Minibinder design against a Daphnia galectin

The surface covered by this 64-residue minibinder lay near the N-terminus of a Daphnia galectin, taking in a proline-containing loop, the strands on either side of it and parts of nearby strands. Every structure and binding outcome described here came from computational prediction, not from measurement.

Target sequence: MTSILNPIIPFCVSLPGNKLNTGHDVVVGGEAFYGAQRFSINFIQSSSQTRLFHLDFRFDQNETVLNSNYPDGCWAQEERTPLPLILGKKFNIEIKFSADRFVIIVDFQYHCDFVYRFDMSEADALLIEGDVNINSIQFN

Starting binder sequence: MSEDAREFAANFLSEERIRAVESEDPPEELRALYRELFGSDLSEEDAREILRNARVALAAYRRR

Co-folded model of the target and the binder:
């Protein structure tokens, strides 16, 4: 178990072992302040700064948007789900790395899946950016 | 990576750390700054890892 407390956003950190490991997860605790527009949690290839996984909570659109721009920086087809976060309310976001998809759990309830579009061993870091205060990041 | 190294990395967008990242010898400047703050040596491997991730965060910061 590895924990990071109160990082300054935007924040980038290497994944344990520099890759996503099936059966493991990342747990992000935080709060989007009043007036926040959007923030994202991303698994990236750090060398190209491209995102194999982009999870964007958009308070300004009242929607969650998932996408990728690996490897060439070009955004692909968006996947949209309802927004499960409330401004000013602390959240817990768990991203489980399964064999063929990410499973996203918000406040201990299933939210959605994101089926892998690439060989996820190409992702080596976590990037969090946007209008958010993060209290903790746990790699399990 | 040690708890001190993680704490150092979590605060990376401070002015001093940005200057180190953009210096002529960033791994060595980061190690010097770490030594000043924590009184111990940051390994070269950890310094390069922190530098790589700091560049990602700094790029994200400046796009805003």

In helix 1 of the starting binder, R6 rested against target T2, while A10 lay against target P7 and F11 and formed a backbone-to-backbone hydrogen bond with I8. Binder L13, in the following loop, met target I8 and P10. In helix 4, E49 and N53 hydrogen-bonded to target S14, R52 leaned on target S46, V56 sat among target C12, I44, S46, Q49 and L127, and A60 and Y61 covered target P10. Each round applied substitutions to the current lead, the best binder up to that point.

1. With N53T and R55Y in place, predicted binding was far weaker than for the starting design. In helix 4, N53 had lain against target C12 and V13 and hydrogen-bonded to S14, whereas R55 had only grazed target Q49. The variant could not be placed reliably. The shorter, branched threonine may have failed to reach S14, although the two substitutions were not tested apart.

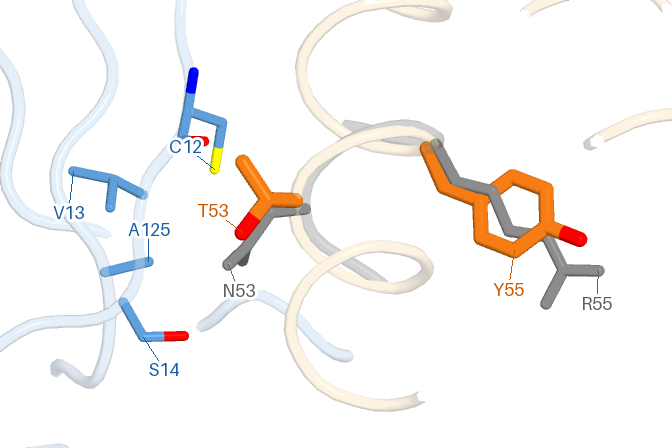
N53T and R55Y overlaid on the earlier design's pose, with old side chains in gray, new ones in orange and target C12, V13, S14 and A125 in blue. Each close-up shows one of several predicted models, with close polar atoms joined by dashes; the discussion ignores those that don't recur across predictions.

2. Per the model, binding after E49Q moved sharply downward relative to the current lead. Binder E49 had packed against target S14 and hydrogen-bonded to it, and with glutamine no dependable complex emerged. Glutamine keeps the size of glutamate but lacks its charge, which suggested that the carboxylate, a good acceptor for a serine hydroxyl, mattered here.

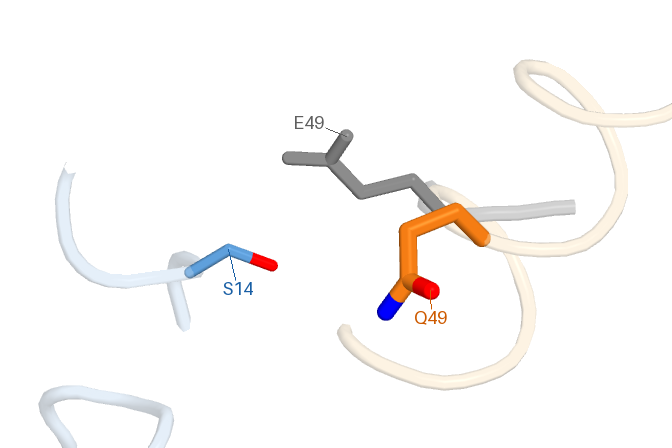
E49Q overlaid on the earlier design's pose, beside target S14.

3. On this prediction, A59L with A60L would make binding weaker. Near the end of helix 4, A59 had brushed target Q49 and A60 had sat against target P10. The variant's position on the target was uncertain. Leucine may have been too bulky where the helix approached the proline ring, but either substitution could have caused the loss.

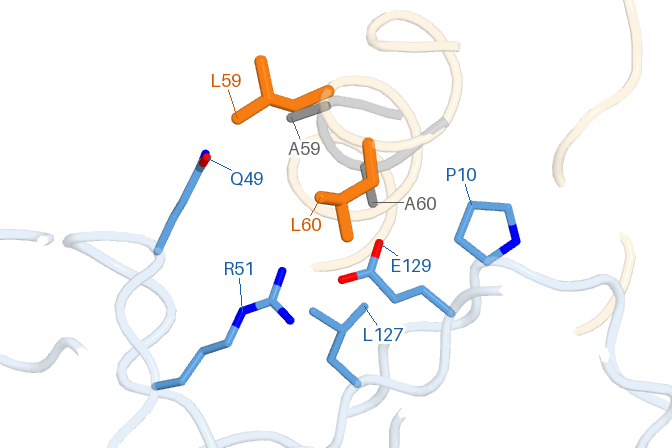
A59L and A60L with target P10, Q49, R51, L127 and E129.

4. The computed outcome of A9R and R63Y for engagement of the target was a large loss. A9, in helix 1, had made only marginal contact with target F11, and R63, in helix 4, had lain near the similarly charged target R51. Removing that repulsion might have seemed helpful, yet the pair gave no trustworthy binding mode, and the old contacts did not explain why.

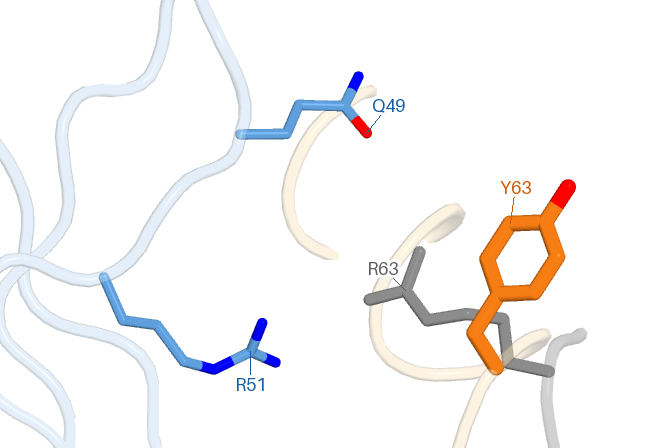
R63Y with target Q49 and R51.

5. The F12L and P27E variant was predicted to bind tighter than the current lead, and both substitutions were carried forward. Neither binder position 12, in the loop after helix 1, nor position 27, in helix 3, touched the target consistently before or after. Binder L13 even lost its packing against target I8. The contacts did not account for the gain, which may have come from the binder's own conformation.

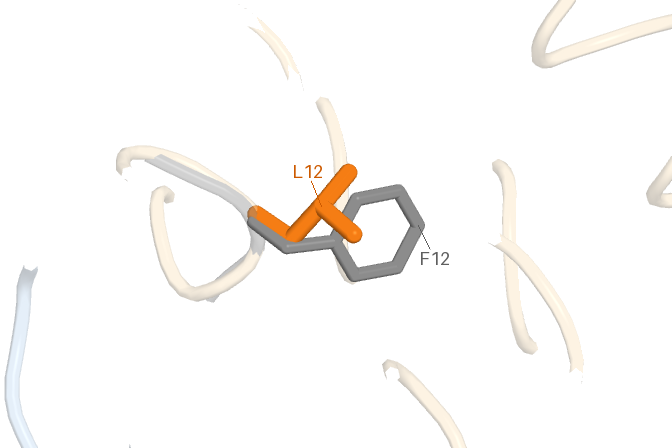
F12L, with no target residue near enough to be drawn.

6. When V56M and A57K were introduced into the current lead, modelled binding was greatly weakened. In helix 4, V56 had nestled among target C12, I44, Q49 and L127, while A57 had skimmed target P10, F11 and C12. No reliable placement was found for the variant. A long methionine or a charged lysine could each have fitted poorly against this largely nonpolar patch.

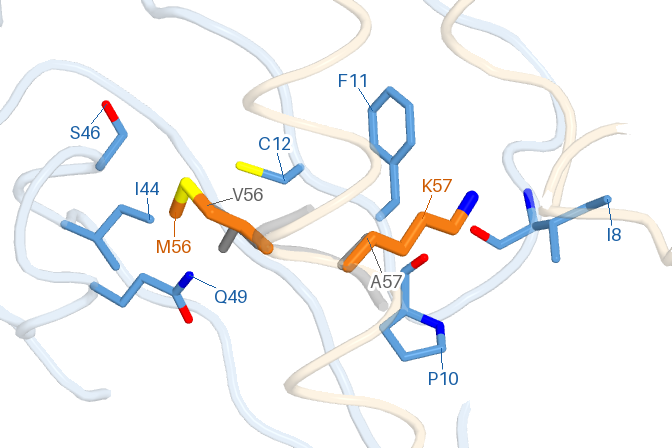
V56M and A57K overlaid on the earlier design's pose, with target I8, P10, F11, C12, I44, S46 and Q49.

7. With L12F in place, binding was expected to be weaker than for the current lead. The restored phenylalanine in the binder loop only grazed target I8, and leucine had made no lasting contact. Because binder E27 remained, this reversal isolated position 12 and supported a benefit from leucine itself, perhaps through the way the loop settled against the rest of the binder.

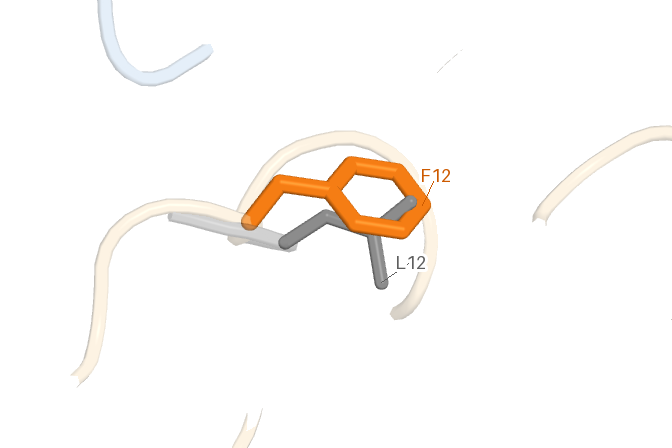
L12F, with no target residue within drawing distance.

8. Per the model, A10P with E49S moved binding steeply downward. Binder A10 had packed against target P7 and shared a backbone hydrogen bond with I8, while E49 had bonded to target S14. The variant had no well-defined bound arrangement. Proline lacks an amide hydrogen and tends to distort helices, and serine is shorter than glutamate and uncharged, so either could have undone its part of the interface.

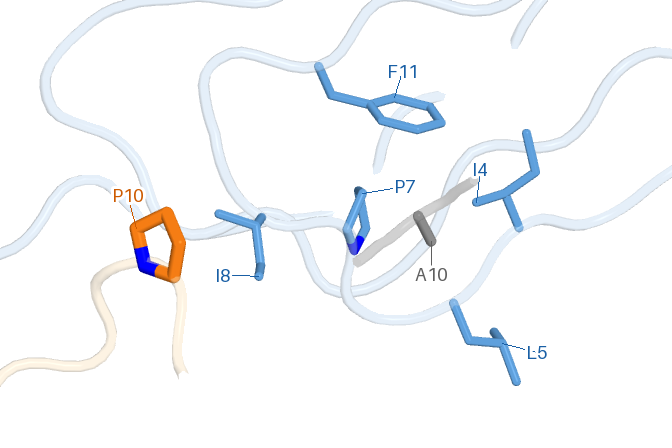
A10P overlaid on the earlier design's pose, with target I4, L5, P7, I8 and F11.

9. On this prediction, E49R and N53S would make binding far weaker. Both original helix 4 residues had hydrogen-bonded to target S14, and N53 had also covered target C12 and V13. The new contacts could not be established. Arginine reversed the charge at one position and serine shortened the other, plausibly dismantling the polar pairing around S14.

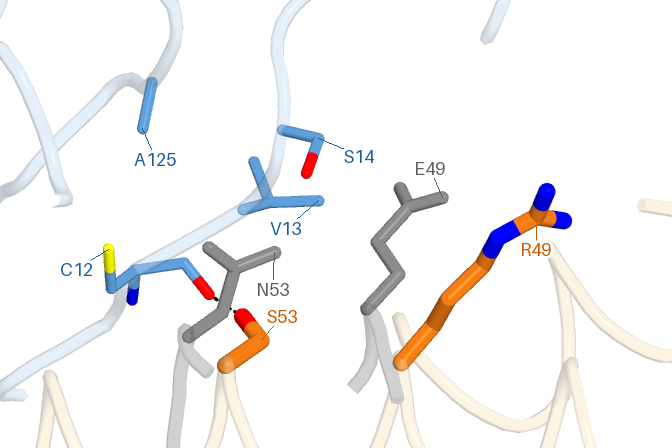
E49R and N53S with target C12, V13, S14 and A125.

10. The predicted outcome of Y61W for engagement of the target was an improvement, and the variant became the current lead. Like the tyrosine, this helix 4 tryptophan lay against target P10, and its broader aromatic face probably suited the proline ring better. Elsewhere, binder A10 gained packing against target F11 and binder R17 gained a hydrogen bond to the target P10 backbone, while binder L13 stopped packing against that proline.

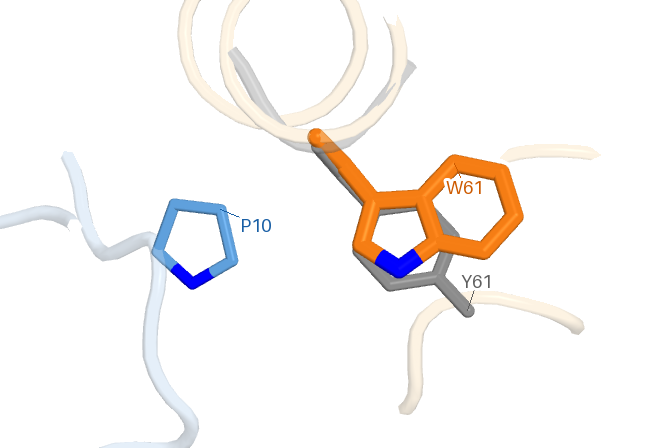
Y61W with target P10.

11. Set against the current lead, the A9K variant was computed to bind far more weakly. The helix 1 alanine had scarcely met target F11, whereas lysine reached target V13. Binder N11 gained packing against target I8, and binder R52 a hydrogen bond to target S46. However, binder R6 lost its packing against target T2, as did A10 against target P7 and F11. The long, positive side chain seemed to unseat helix 1, which may also have happened with A9R in round 4.

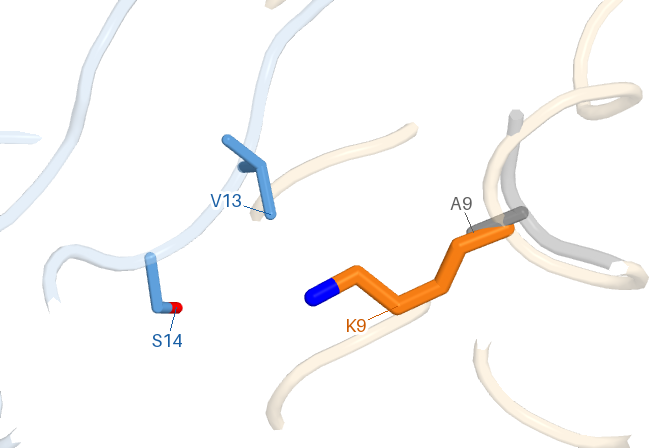
A9K with target V13 and S14.

12. When R17A and R55M were introduced, predicted binding was severely weakened. R17, in helix 2, had hydrogen-bonded to the backbone of target I8 and P10, while R55, in helix 4, had lightly touched target Q49. The variant found no convincing seat on the target. An alanine side chain cannot make those bonds, a likely cause, though a cost from R55M could not be excluded.

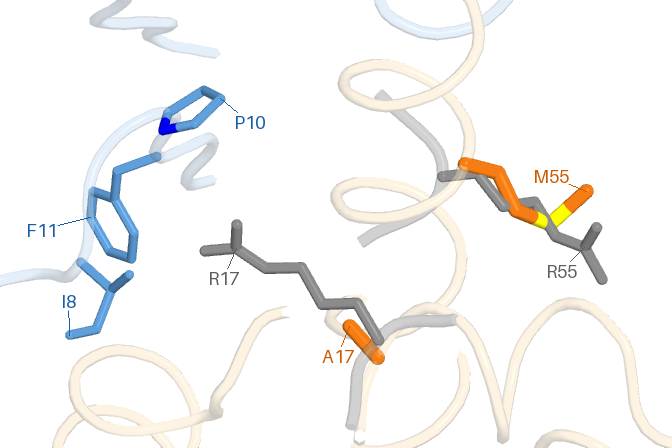
R17A and R55M overlaid on the earlier design's pose, with target I8, P10 and F11.

13. With E49F and N53Q in place, modelled binding was far weaker than for the current lead. Both substitutions replaced helix 4 partners of target S14, and the resulting complex was too uncertain to interpret. Phenylalanine offers no equivalent hydrogen bond, and glutamine may have carried its amide too far to fit beside target C12, V13 and S14. Their separate effects remained unknown.

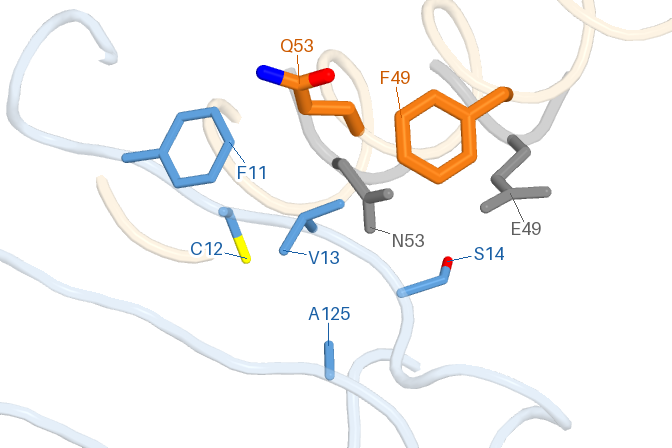
E49F and N53Q with target F11, C12, V13, S14 and A125.

14. Per the model, binding after L13V moved neither appreciably up nor down, and the current lead kept its leucine. By this stage the binder's loop residue L13 only brushed target I8, and the shorter valine made no persistent contact. The position therefore appeared to contribute little directly, at least as judged by this conservative exchange.

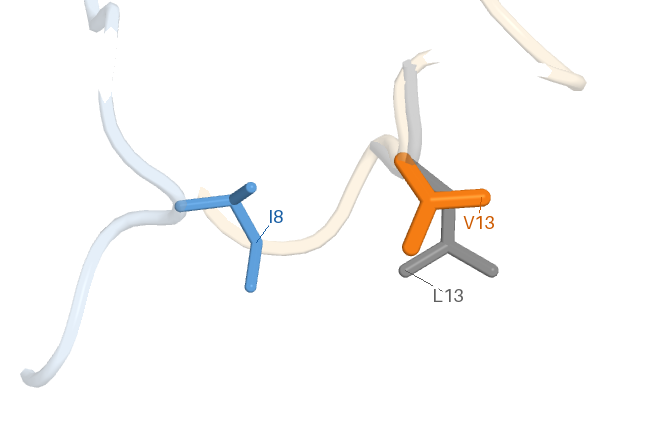
L13V with target I8.

15. On this prediction, E49R would make binding much weaker. Glutamate had packed against and hydrogen-bonded to target S14, and the arginine variant could not be positioned with confidence. This substitution was thus damaging even without the N53S that accompanied it in round 9. Together with E49Q, it pointed to a need for an acidic side chain here.

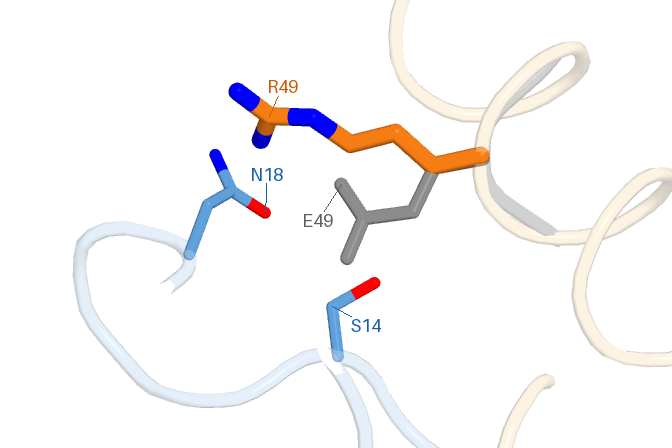
E49R overlaid on the earlier design's pose, with target S14 and N18.

16. The computed outcome of R17Q and A60G was a large loss of engagement. Binder R17 had bonded to the backbone of target I8 and P10, and binder A60 had rested against target P10 and E129. No credible bound geometry remained. Glutamine lacks the reach of arginine, while glycine removes a packing methyl group and tends to loosen helices, so both may have contributed.

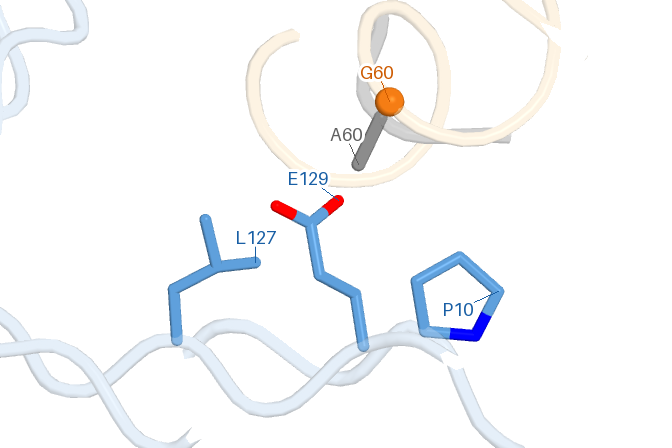
A60G with target P10, L127 and E129.

17. The N11Q and V56I variant was predicted to bind tighter than the current lead, and both substitutions were kept. In helix 1, N11 had only skimmed target N6 and I8, whereas the longer Q11 hydrogen-bonded to the N6 backbone. In helix 4, I56 retained valine's packing against target C12, I44 and Q49, adding S46 and giving up L127. The new bond, the slightly larger branched side chain or both could have produced the gain.

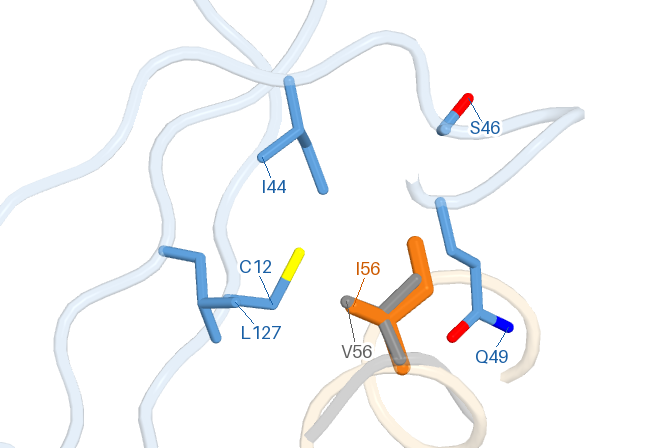
V56I with target C12, I44, S46, Q49 and L127.

The best design overall carried N11Q, F12L, P27E, V56I and Y61W. It was predicted to bind far better than the starting design, and its interface was modelled with confidence.

Final binder sequence: MSEDAREFAAQLLSEERIRAVESEDPEEELRALYRELFGSDLSEEDAREILRNARIALAAWRRR

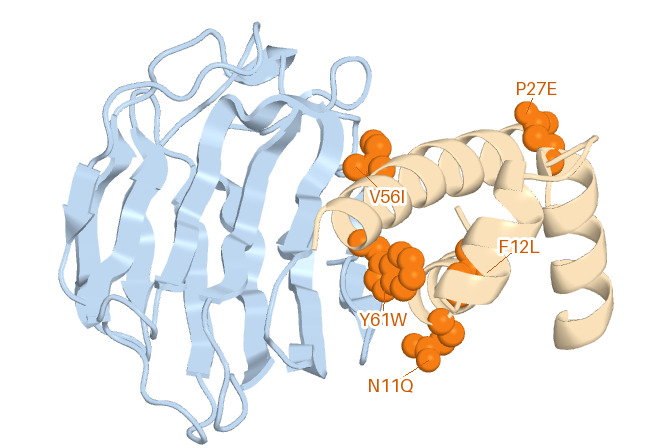
The whole final complex, with the target in pale blue, the binder in pale orange and side chains that differ from the start as orange spheres.

The predictions favored a binder whose helix 4 paired polar groups with target S14 and nonpolar groups with the surface beside it. That meant glutamate at binder position 49, asparagine at 53, a branched hydrophobic residue at 56 against target C12 and I44, and a small alanine at 60 with tryptophan at 61 over target P10. The evidence was most direct for E49 and W61, since positions 53, 56 and 60 changed only alongside others.

At the target's proline-containing loop, the favored design bonded to the backbone through the main chain of binder A10 and the long polar residues Q11 and R17, although none of these was tested alone. Binder position 9 did best as alanine, and position 12 as leucine despite its lack of steady contact. The predictions argued against removing or reversing the charge at 49 and against a long, positive side chain at 9. Less directly, they disfavored proline at 10, shorter residues at 17, replacement of N53, methionine at 56 with lysine at 57, and either leucine or glycine at 60.